# A two-helix interface with chemotaxis protein CheY

The starting design is a 73-residue minibinder whose modelled position on its target, CheY from Sphingobium, is uncertain. All structures and outcomes here are computed: each verdict comes from a structure prediction, not a laboratory measurement.

Target sequence: MAELPRILLVEDDSRVAARIADMLEEADYAVDGPYATLADGMAALATRFPAGAVLDLALRGSDAGLLADDLDAYGIPYVFCSGAARHAVTGTHPHTPVLTKPDGIRDIIGTLDRLMH

Starting binder sequence: SEQRRENEREIARLQALMAEIQAAFAPVFRFLEENEPTDPGLRRAWEAAKSGAEASFRSKDARLQAPIDELRQ

Predicted starting complex, target first:
Amino acid sequence: MAELPRILLVEDDSRVAARIADMLEEADYAVDGPYATLADGMAALATRFPAGAVLDLALRGSDAGLLADDLDAYGIPYVFCSGAARHAVTGTHPHTPVLTKPDGIRDIIGTLDRLMH
Amino acid sequence: SEQRRENEREIARLQALMAEIQAAFAPVFRFLEENEPTDPGLRRAWEAAKSGAEASFRSKDARLQAPIDELRQ
């Protein structure tokens, strides 16, 4: 049996992280994380390439750009999750989907499936 | 001046982020140092992993140091 595609998950809210991880696992993704900081996510990416990623913008938001730039450079599809509709990093990454918490989280799997094809 | 204070706050933020990144990478480097294999095939994979992690860390460090240097001019 082939290993499940792994999704890098960066989210510091443990309840939200658990919900997203459960959704990913139900959709037959393996989860790399959750990591509570973007720095931990960046270190994880340095050691293993995921098939995709979910990045929470609520983490000191200006830092998300460093990780997003790495994912763009590697060609790894990813989405932002945010409690707010607008954030500086979304302006510099206008083509990246933003899923607004809490309701937008339900769309994670469909969005990742579209990006990974 | 207001600009100087803004620059000082941004420098402090960038330095804090550099410290967080260093702290996140430190256990990766510690694990690699503590687990250097003797088998030649495993050693080649280990060297590649170490080199990749070092390059990734140096890239982020440089990307954060450049704006710090600019703000101090």

Every change is made in the binder. Each variant is built on and compared with the current lead, the best design so far, which is initially the starting design.

## Helix 1 and position 63 of helix 2

Q: What happens when isoleucine 21 goes to methionine and phenylalanine 25 to tryptophan, both in helix 1?

A: The variant ranks lower. Both side chains stay hydrophobic, one becoming more flexible and the other bulkier. Neither design docks reliably, so contacts cannot explain the drop.

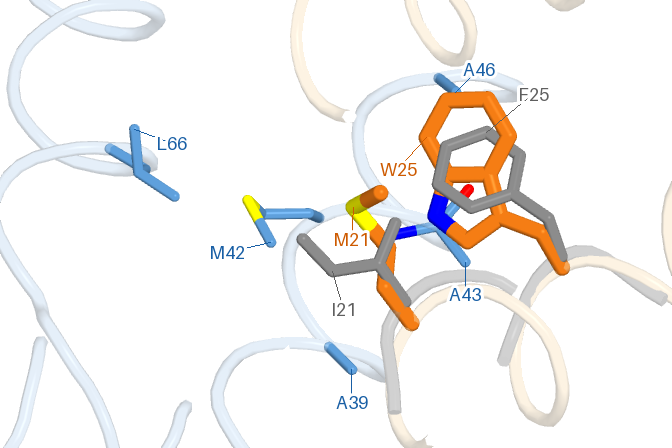
Isoleucine 21 to methionine and phenylalanine 25 to tryptophan, with old side chains gray, new ones orange, and target residues, including Met42 and Ala43, blue. Only one of the repeated predictions is pictured each time, with dashes for its possible hydrogen bonds; the text goes by what most predictions agree on, which may be fewer bonds.

Q: How does glutamate 20 to tyrosine in helix 1 fare alongside arginine 63 to glutamate in helix 2?

A: Predicted affinity decreases. One change trades an acid for an aromatic ring and the other reverses a charge. With placement still uncertain, neither can be singled out.

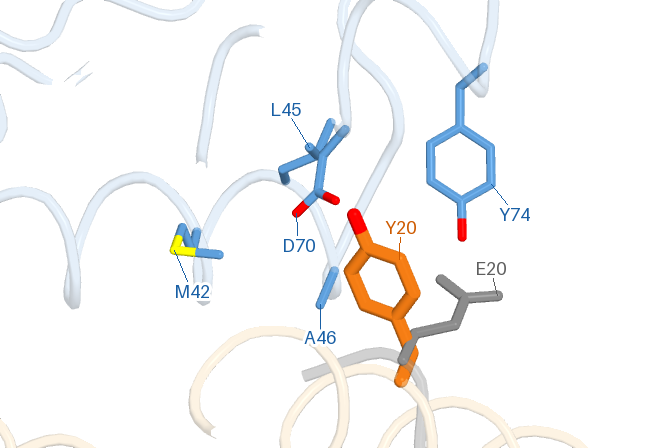
Glutamate 20 to tyrosine near target Met42, Leu45 and Tyr74, with the old binder laid onto the new pose.

Q: What about glutamate 20 to methionine alone?

A: This is expected to reduce affinity. Both variants that remove this acid rank lower, but neither offers trustworthy contacts to show why.

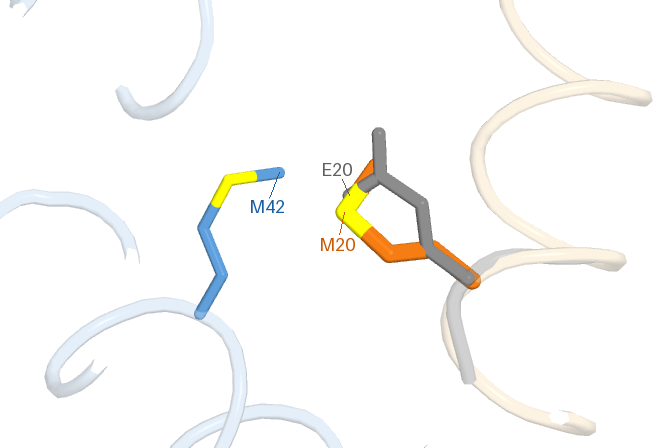
Glutamate 20 to methionine near target Met42, with the old binder laid onto the new pose.

Q: What does alanine 24 to glycine do in helix 1?

A: Predicted binding is reduced. Glycine lacks alanine's methyl group and tends to loosen helices, a possible cause that the unsettled model cannot confirm.

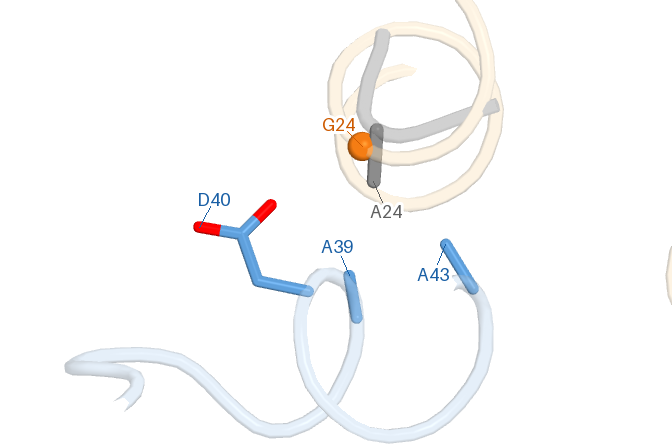
Alanine 24 to glycine beside target Ala39, Asp40 and Ala43.

Q: How does phenylalanine 25 to leucine compare?

A: Predicted binding is essentially unchanged. The variant does gain a defined placement, with Leu25 resting against the target's Ala43, but the current lead stays.

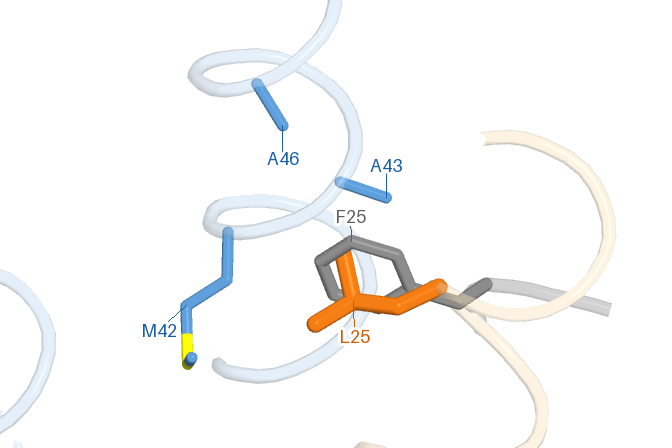
Phenylalanine 25 to leucine beside target Met42, Ala43 and Ala46.

Q: What follows from alanine 24 to glutamate?

A: The variant ranks lower and has no dependable placement. Shrinking this side chain and making it larger and charged both cost something, suggesting that a small, helix-friendly residue suits the position.

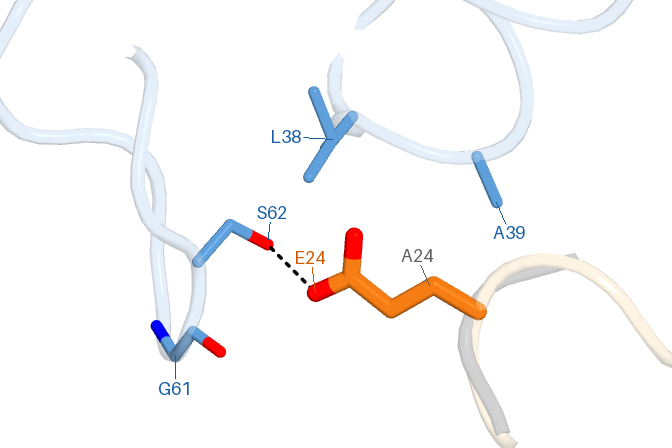
Alanine 24 to glutamate near target Leu38, Ala39 and Ser62, with the old binder laid onto the new pose.

Q: What is the effect of arginine 63 to valine?

A: Predicted affinity stays about level. With neither design reliably docked, the long, positive side chain shows no clear advantage over a short, hydrophobic one.

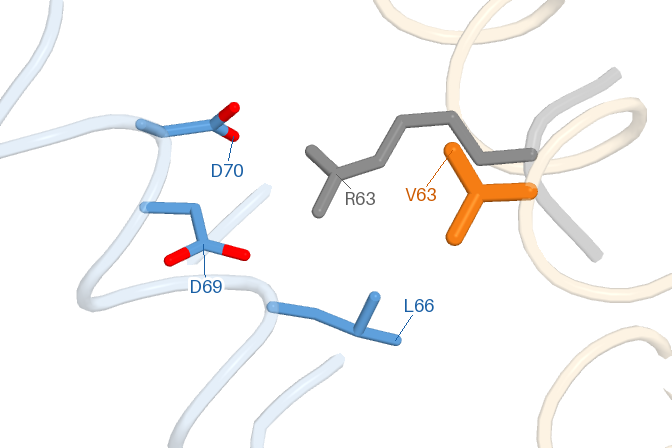
Arginine 63 to valine near target Leu66, Asp69 and Asp70.

## Along helix 2

Q: What comes of alanine 53 to isoleucine?

A: Predicted affinity increases, and this variant becomes the current lead. The binder now has a defined position, with Ile53 lying against the target's Ala46 and Thr47. The larger hydrophobic side chain probably reaches methyl groups on that target helix that alanine cannot cover.

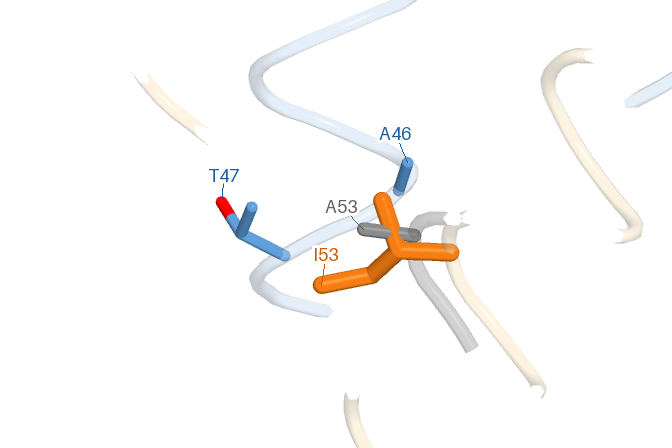
Alanine 53 to isoleucine beside target Ala46 and Thr47.

Q: With Ile53 in place, what does lysine 60 to glutamate do?

A: It is predicted to diminish binding sharply. Lys60 leans on the target's Met42 and forms a salt bridge with its Asp70, whereas the variant no longer docks reliably. Reversing the charge likely turns attraction to Asp70 into repulsion.

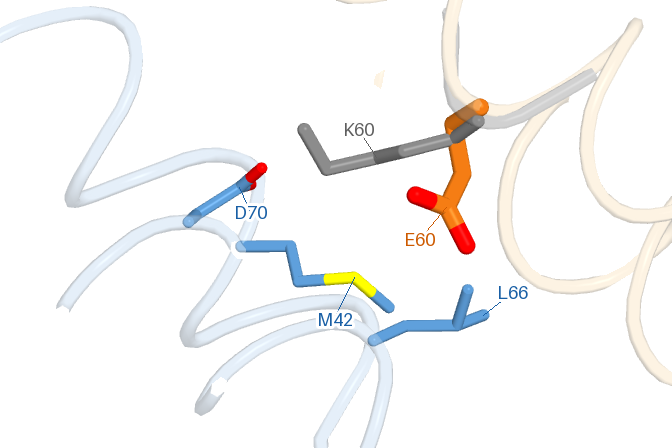
Lysine 60 to glutamate near target Met42, Leu66 and Asp70, with the variant laid onto the earlier design's pose.

Q: How do arginine 63 to lysine and leucine 64 to glutamine fare together?

A: Predicted binding is reduced. In the current lead, both residues touch the target's Leu66, and Arg63 forms a salt bridge with its Asp69. The variant's placement is uncertain. Lysine keeps the charge but has a shorter reach, while glutamine makes a hydrophobic contact polar; either could be responsible.

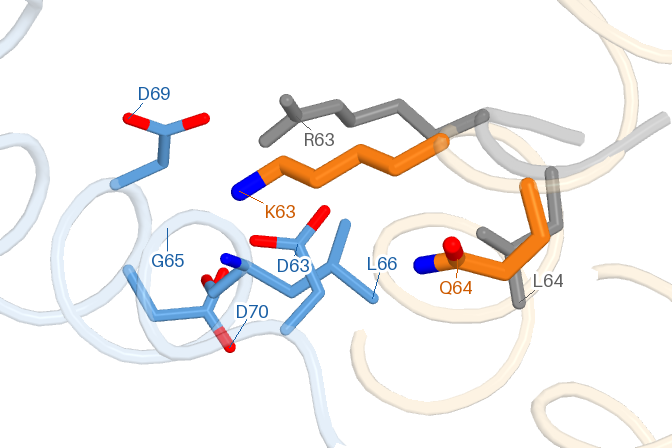
Arginine 63 to lysine and leucine 64 to glutamine near target Leu66 and Asp69, with the variant laid onto the earlier design's pose.

Q: What happens with arginine 44 to glutamate?

A: The ranking hardly moves, and the change is not kept. Neither side chain makes a consistent contact with the target, which probably explains why this charge reversal is tolerated.

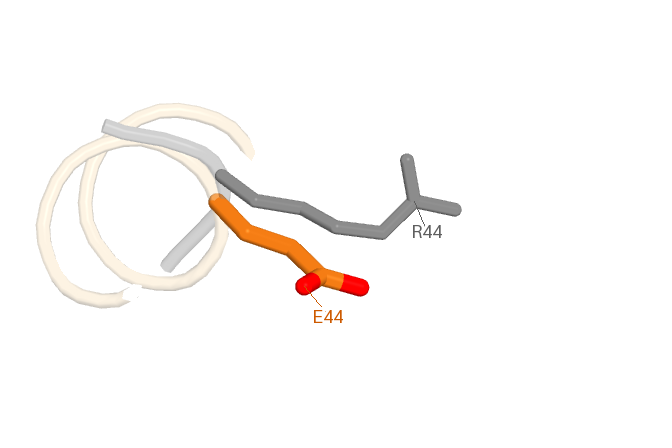
Arginine 44 to glutamate, with no target residue close enough to draw.

Q: What results from alanine 49 to glutamine with lysine 60 to tyrosine?

A: Predicted binding is greatly improved, and both changes pass into the current lead. Ala49 has no stable contact, and Gln49 only grazes the target's Thr47. Tyr60 retains lysine's contact with the target's Met42, also covers Leu66, and lies against Asp70 with a hydrogen bond in place of the salt bridge.

A ring tipped with a hydroxyl suits hydrophobic surface bordering an acid, though no variant separates the two changes. Elsewhere, the binder's Val28 leaves target Thr47, and its Arg63 switches salt-bridge partner from target Asp69 to Asp70.

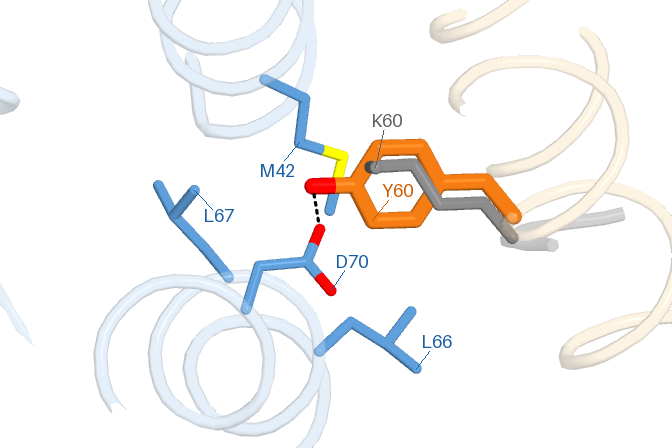
Lysine 60 to tyrosine among target Met42, Leu66, Leu67 and Asp70.

## Both helices and the target surface between Ala39 and Asp70

Q: What is the effect of tyrosine 60 to leucine with arginine 63 to glutamine?

A: The variant ranks far lower. Of tyrosine's target partners, Leu60 keeps only Met42. Arg63 lies against the target's Leu66, hydrogen-bonds to its backbone and pairs with Asp70, whereas Gln63 merely brushes Leu66. The binder's Leu64 also loses Leu66. Giving up both polar links to Asp70 along with this packing probably explains the fall.

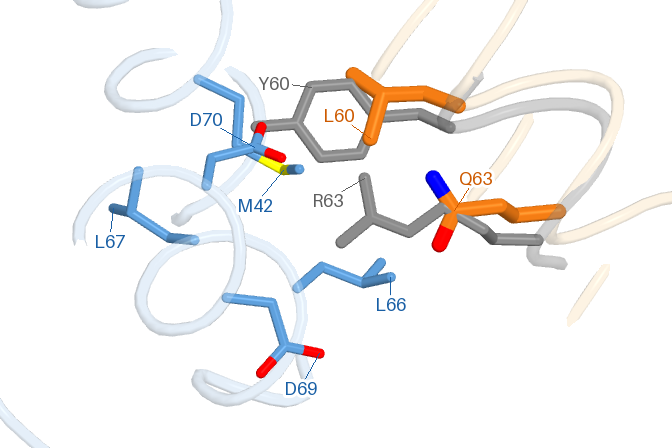
Tyrosine 60 to leucine and arginine 63 to glutamine near target Met42, Leu66 and Asp70.

Q: In helix 1, what do isoleucine 21 to valine and phenylalanine 25 to glutamate do?

A: Predicted affinity decreases steeply. Val21 keeps isoleucine's contacts with the target's Ala39 and Met42. Phe25 covers the target's Met42, Ala43 and Ala46, but Glu25 finds no lasting partner. A charge is likely a poor fit for that nonpolar patch, although valine may contribute.

The interface also shifts: binder Ala24 loses target Asp40, and Tyr60 stops packing against Asp70. New contacts, including binder Leu17 with target Leu38 and binder Phe57 with target Ala43, do not compensate.

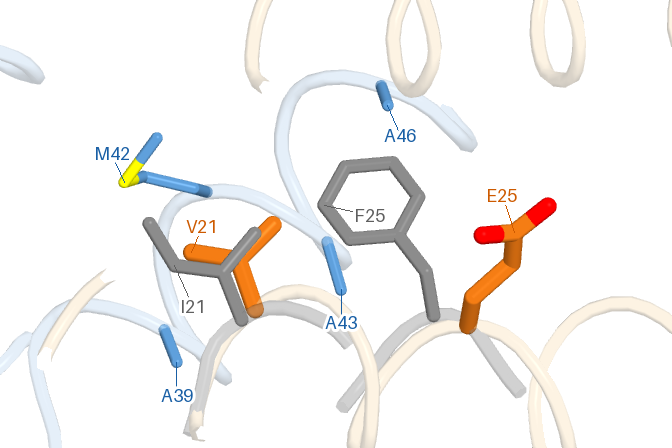
Isoleucine 21 to valine and phenylalanine 25 to glutamate beside target Ala39, Met42, Ala43 and Ala46.

Q: How does tyrosine 60 to aspartate fare with arginine 63 to methionine?

A: The pair is expected to reduce affinity greatly. Asp60 still touches the target's Met42, but puts a negative charge near Asp70, where tyrosine makes a hydrogen bond. Met63 keeps contact with target Leu66 but lacks arginine's backbone hydrogen bond and salt bridge. Repulsion and lost polar bonds plausibly outweigh the new contacts of binder Leu17 with target Leu38 and binder Ser56 with target Tyr74.

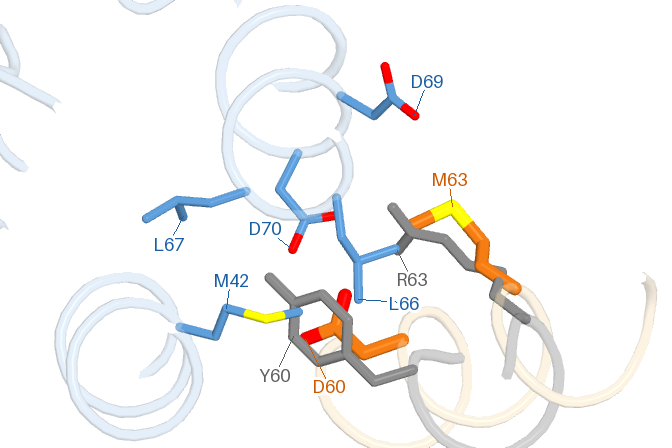
Tyrosine 60 to aspartate and arginine 63 to methionine near target Met42, Leu66 and Asp70.

Q: What about phenylalanine 25 to valine with serine 56 to lysine in helix 2?

A: Predicted binding is much reduced, and the binder loses its defined placement. Valine may be too short for the patch that Phe25 covers. Alternatively, lysine may crowd the spot where Ser56 just reaches the target's Ala46.

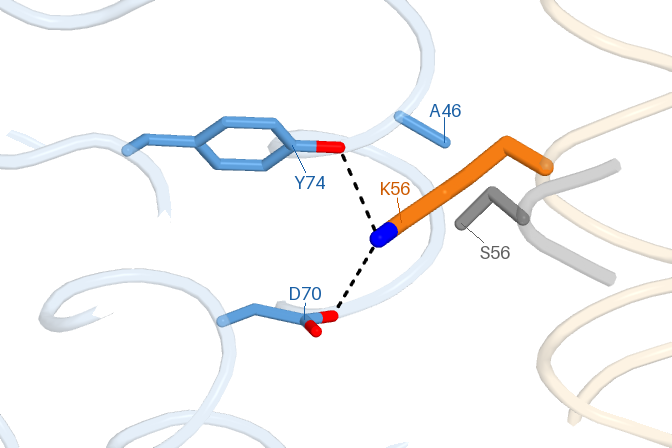
Serine 56 to lysine near target Ala46, Asp70 and Tyr74.

Q: What follows from arginine 13 to serine in helix 1 with glutamine 49 to tryptophan in helix 2?

A: The variant ranks lower. Arg13 forms a salt bridge with the target's Asp63, while Ser13 only skims its Gly61. Trp49 turns glutamine's faint contact with target Thr47 into a hydrogen bond to that residue's backbone, and binder Val28 touches Thr47 again. The lost charge pair may outweigh these gains, though neither change is tested alone.

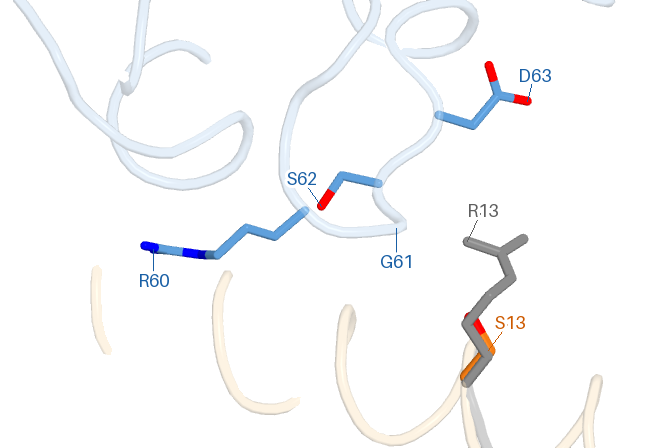
Arginine 13 to serine near target Arg60, Gly61, Ser62 and Asp63.

## The whole interface

The best design overall carries alanine 53 to isoleucine, alanine 49 to glutamine and lysine 60 to tyrosine. It ranks far higher than the start, and its interface is predicted with confidence.

Final binder sequence: SEQRRENEREIARLQALMAEIQAAFAPVFRFLEENEPTDPGLRRAWEAQKSGIEASFRSYDARLQAPIDELRQ

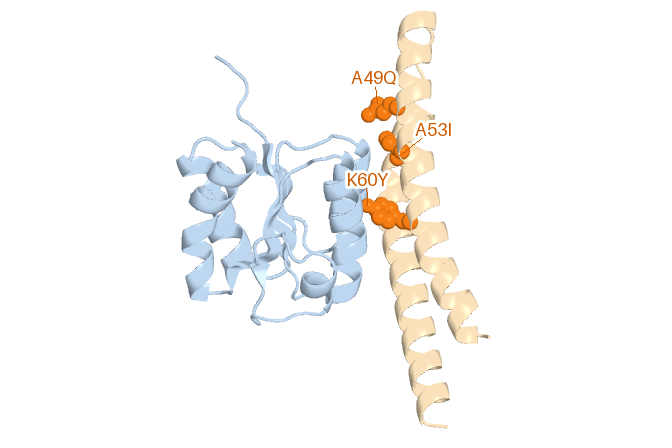
The final complex, with the target pale blue, the binder pale orange and side chains that differ from the start as orange spheres.

The predictions favor hydrophobic cover for the target helix running from Ala39 to Thr47. The binder supplies it with Ile21 on Ala39 and Met42, a small Ala24 beside Ala39 and Asp40, and the large Phe25 across Met42, Ala43 and Ala46. Ile53, on Ala46 and Thr47, is the only change shown to help by itself.

Around the target's Leu66 and the nearby acids, the predictions favor packing combined with hydrogen-bond donors and positive charge. The binder's Tyr60 spans Met42, Leu66 and Asp70, its Arg63 engages Leu66 and Asp70, and its Leu64 adds hydrophobic contact with Leu66. Binder Arg13 pairs with target Asp63, which Leu17 also touches.

The models argue against an acid at binder position 60, and against glycine or glutamate at 24. On the less certain evidence of paired changes, they also disfavor a short or charged residue at 25 and, once the binder is docked, replacing Arg13 or Arg63.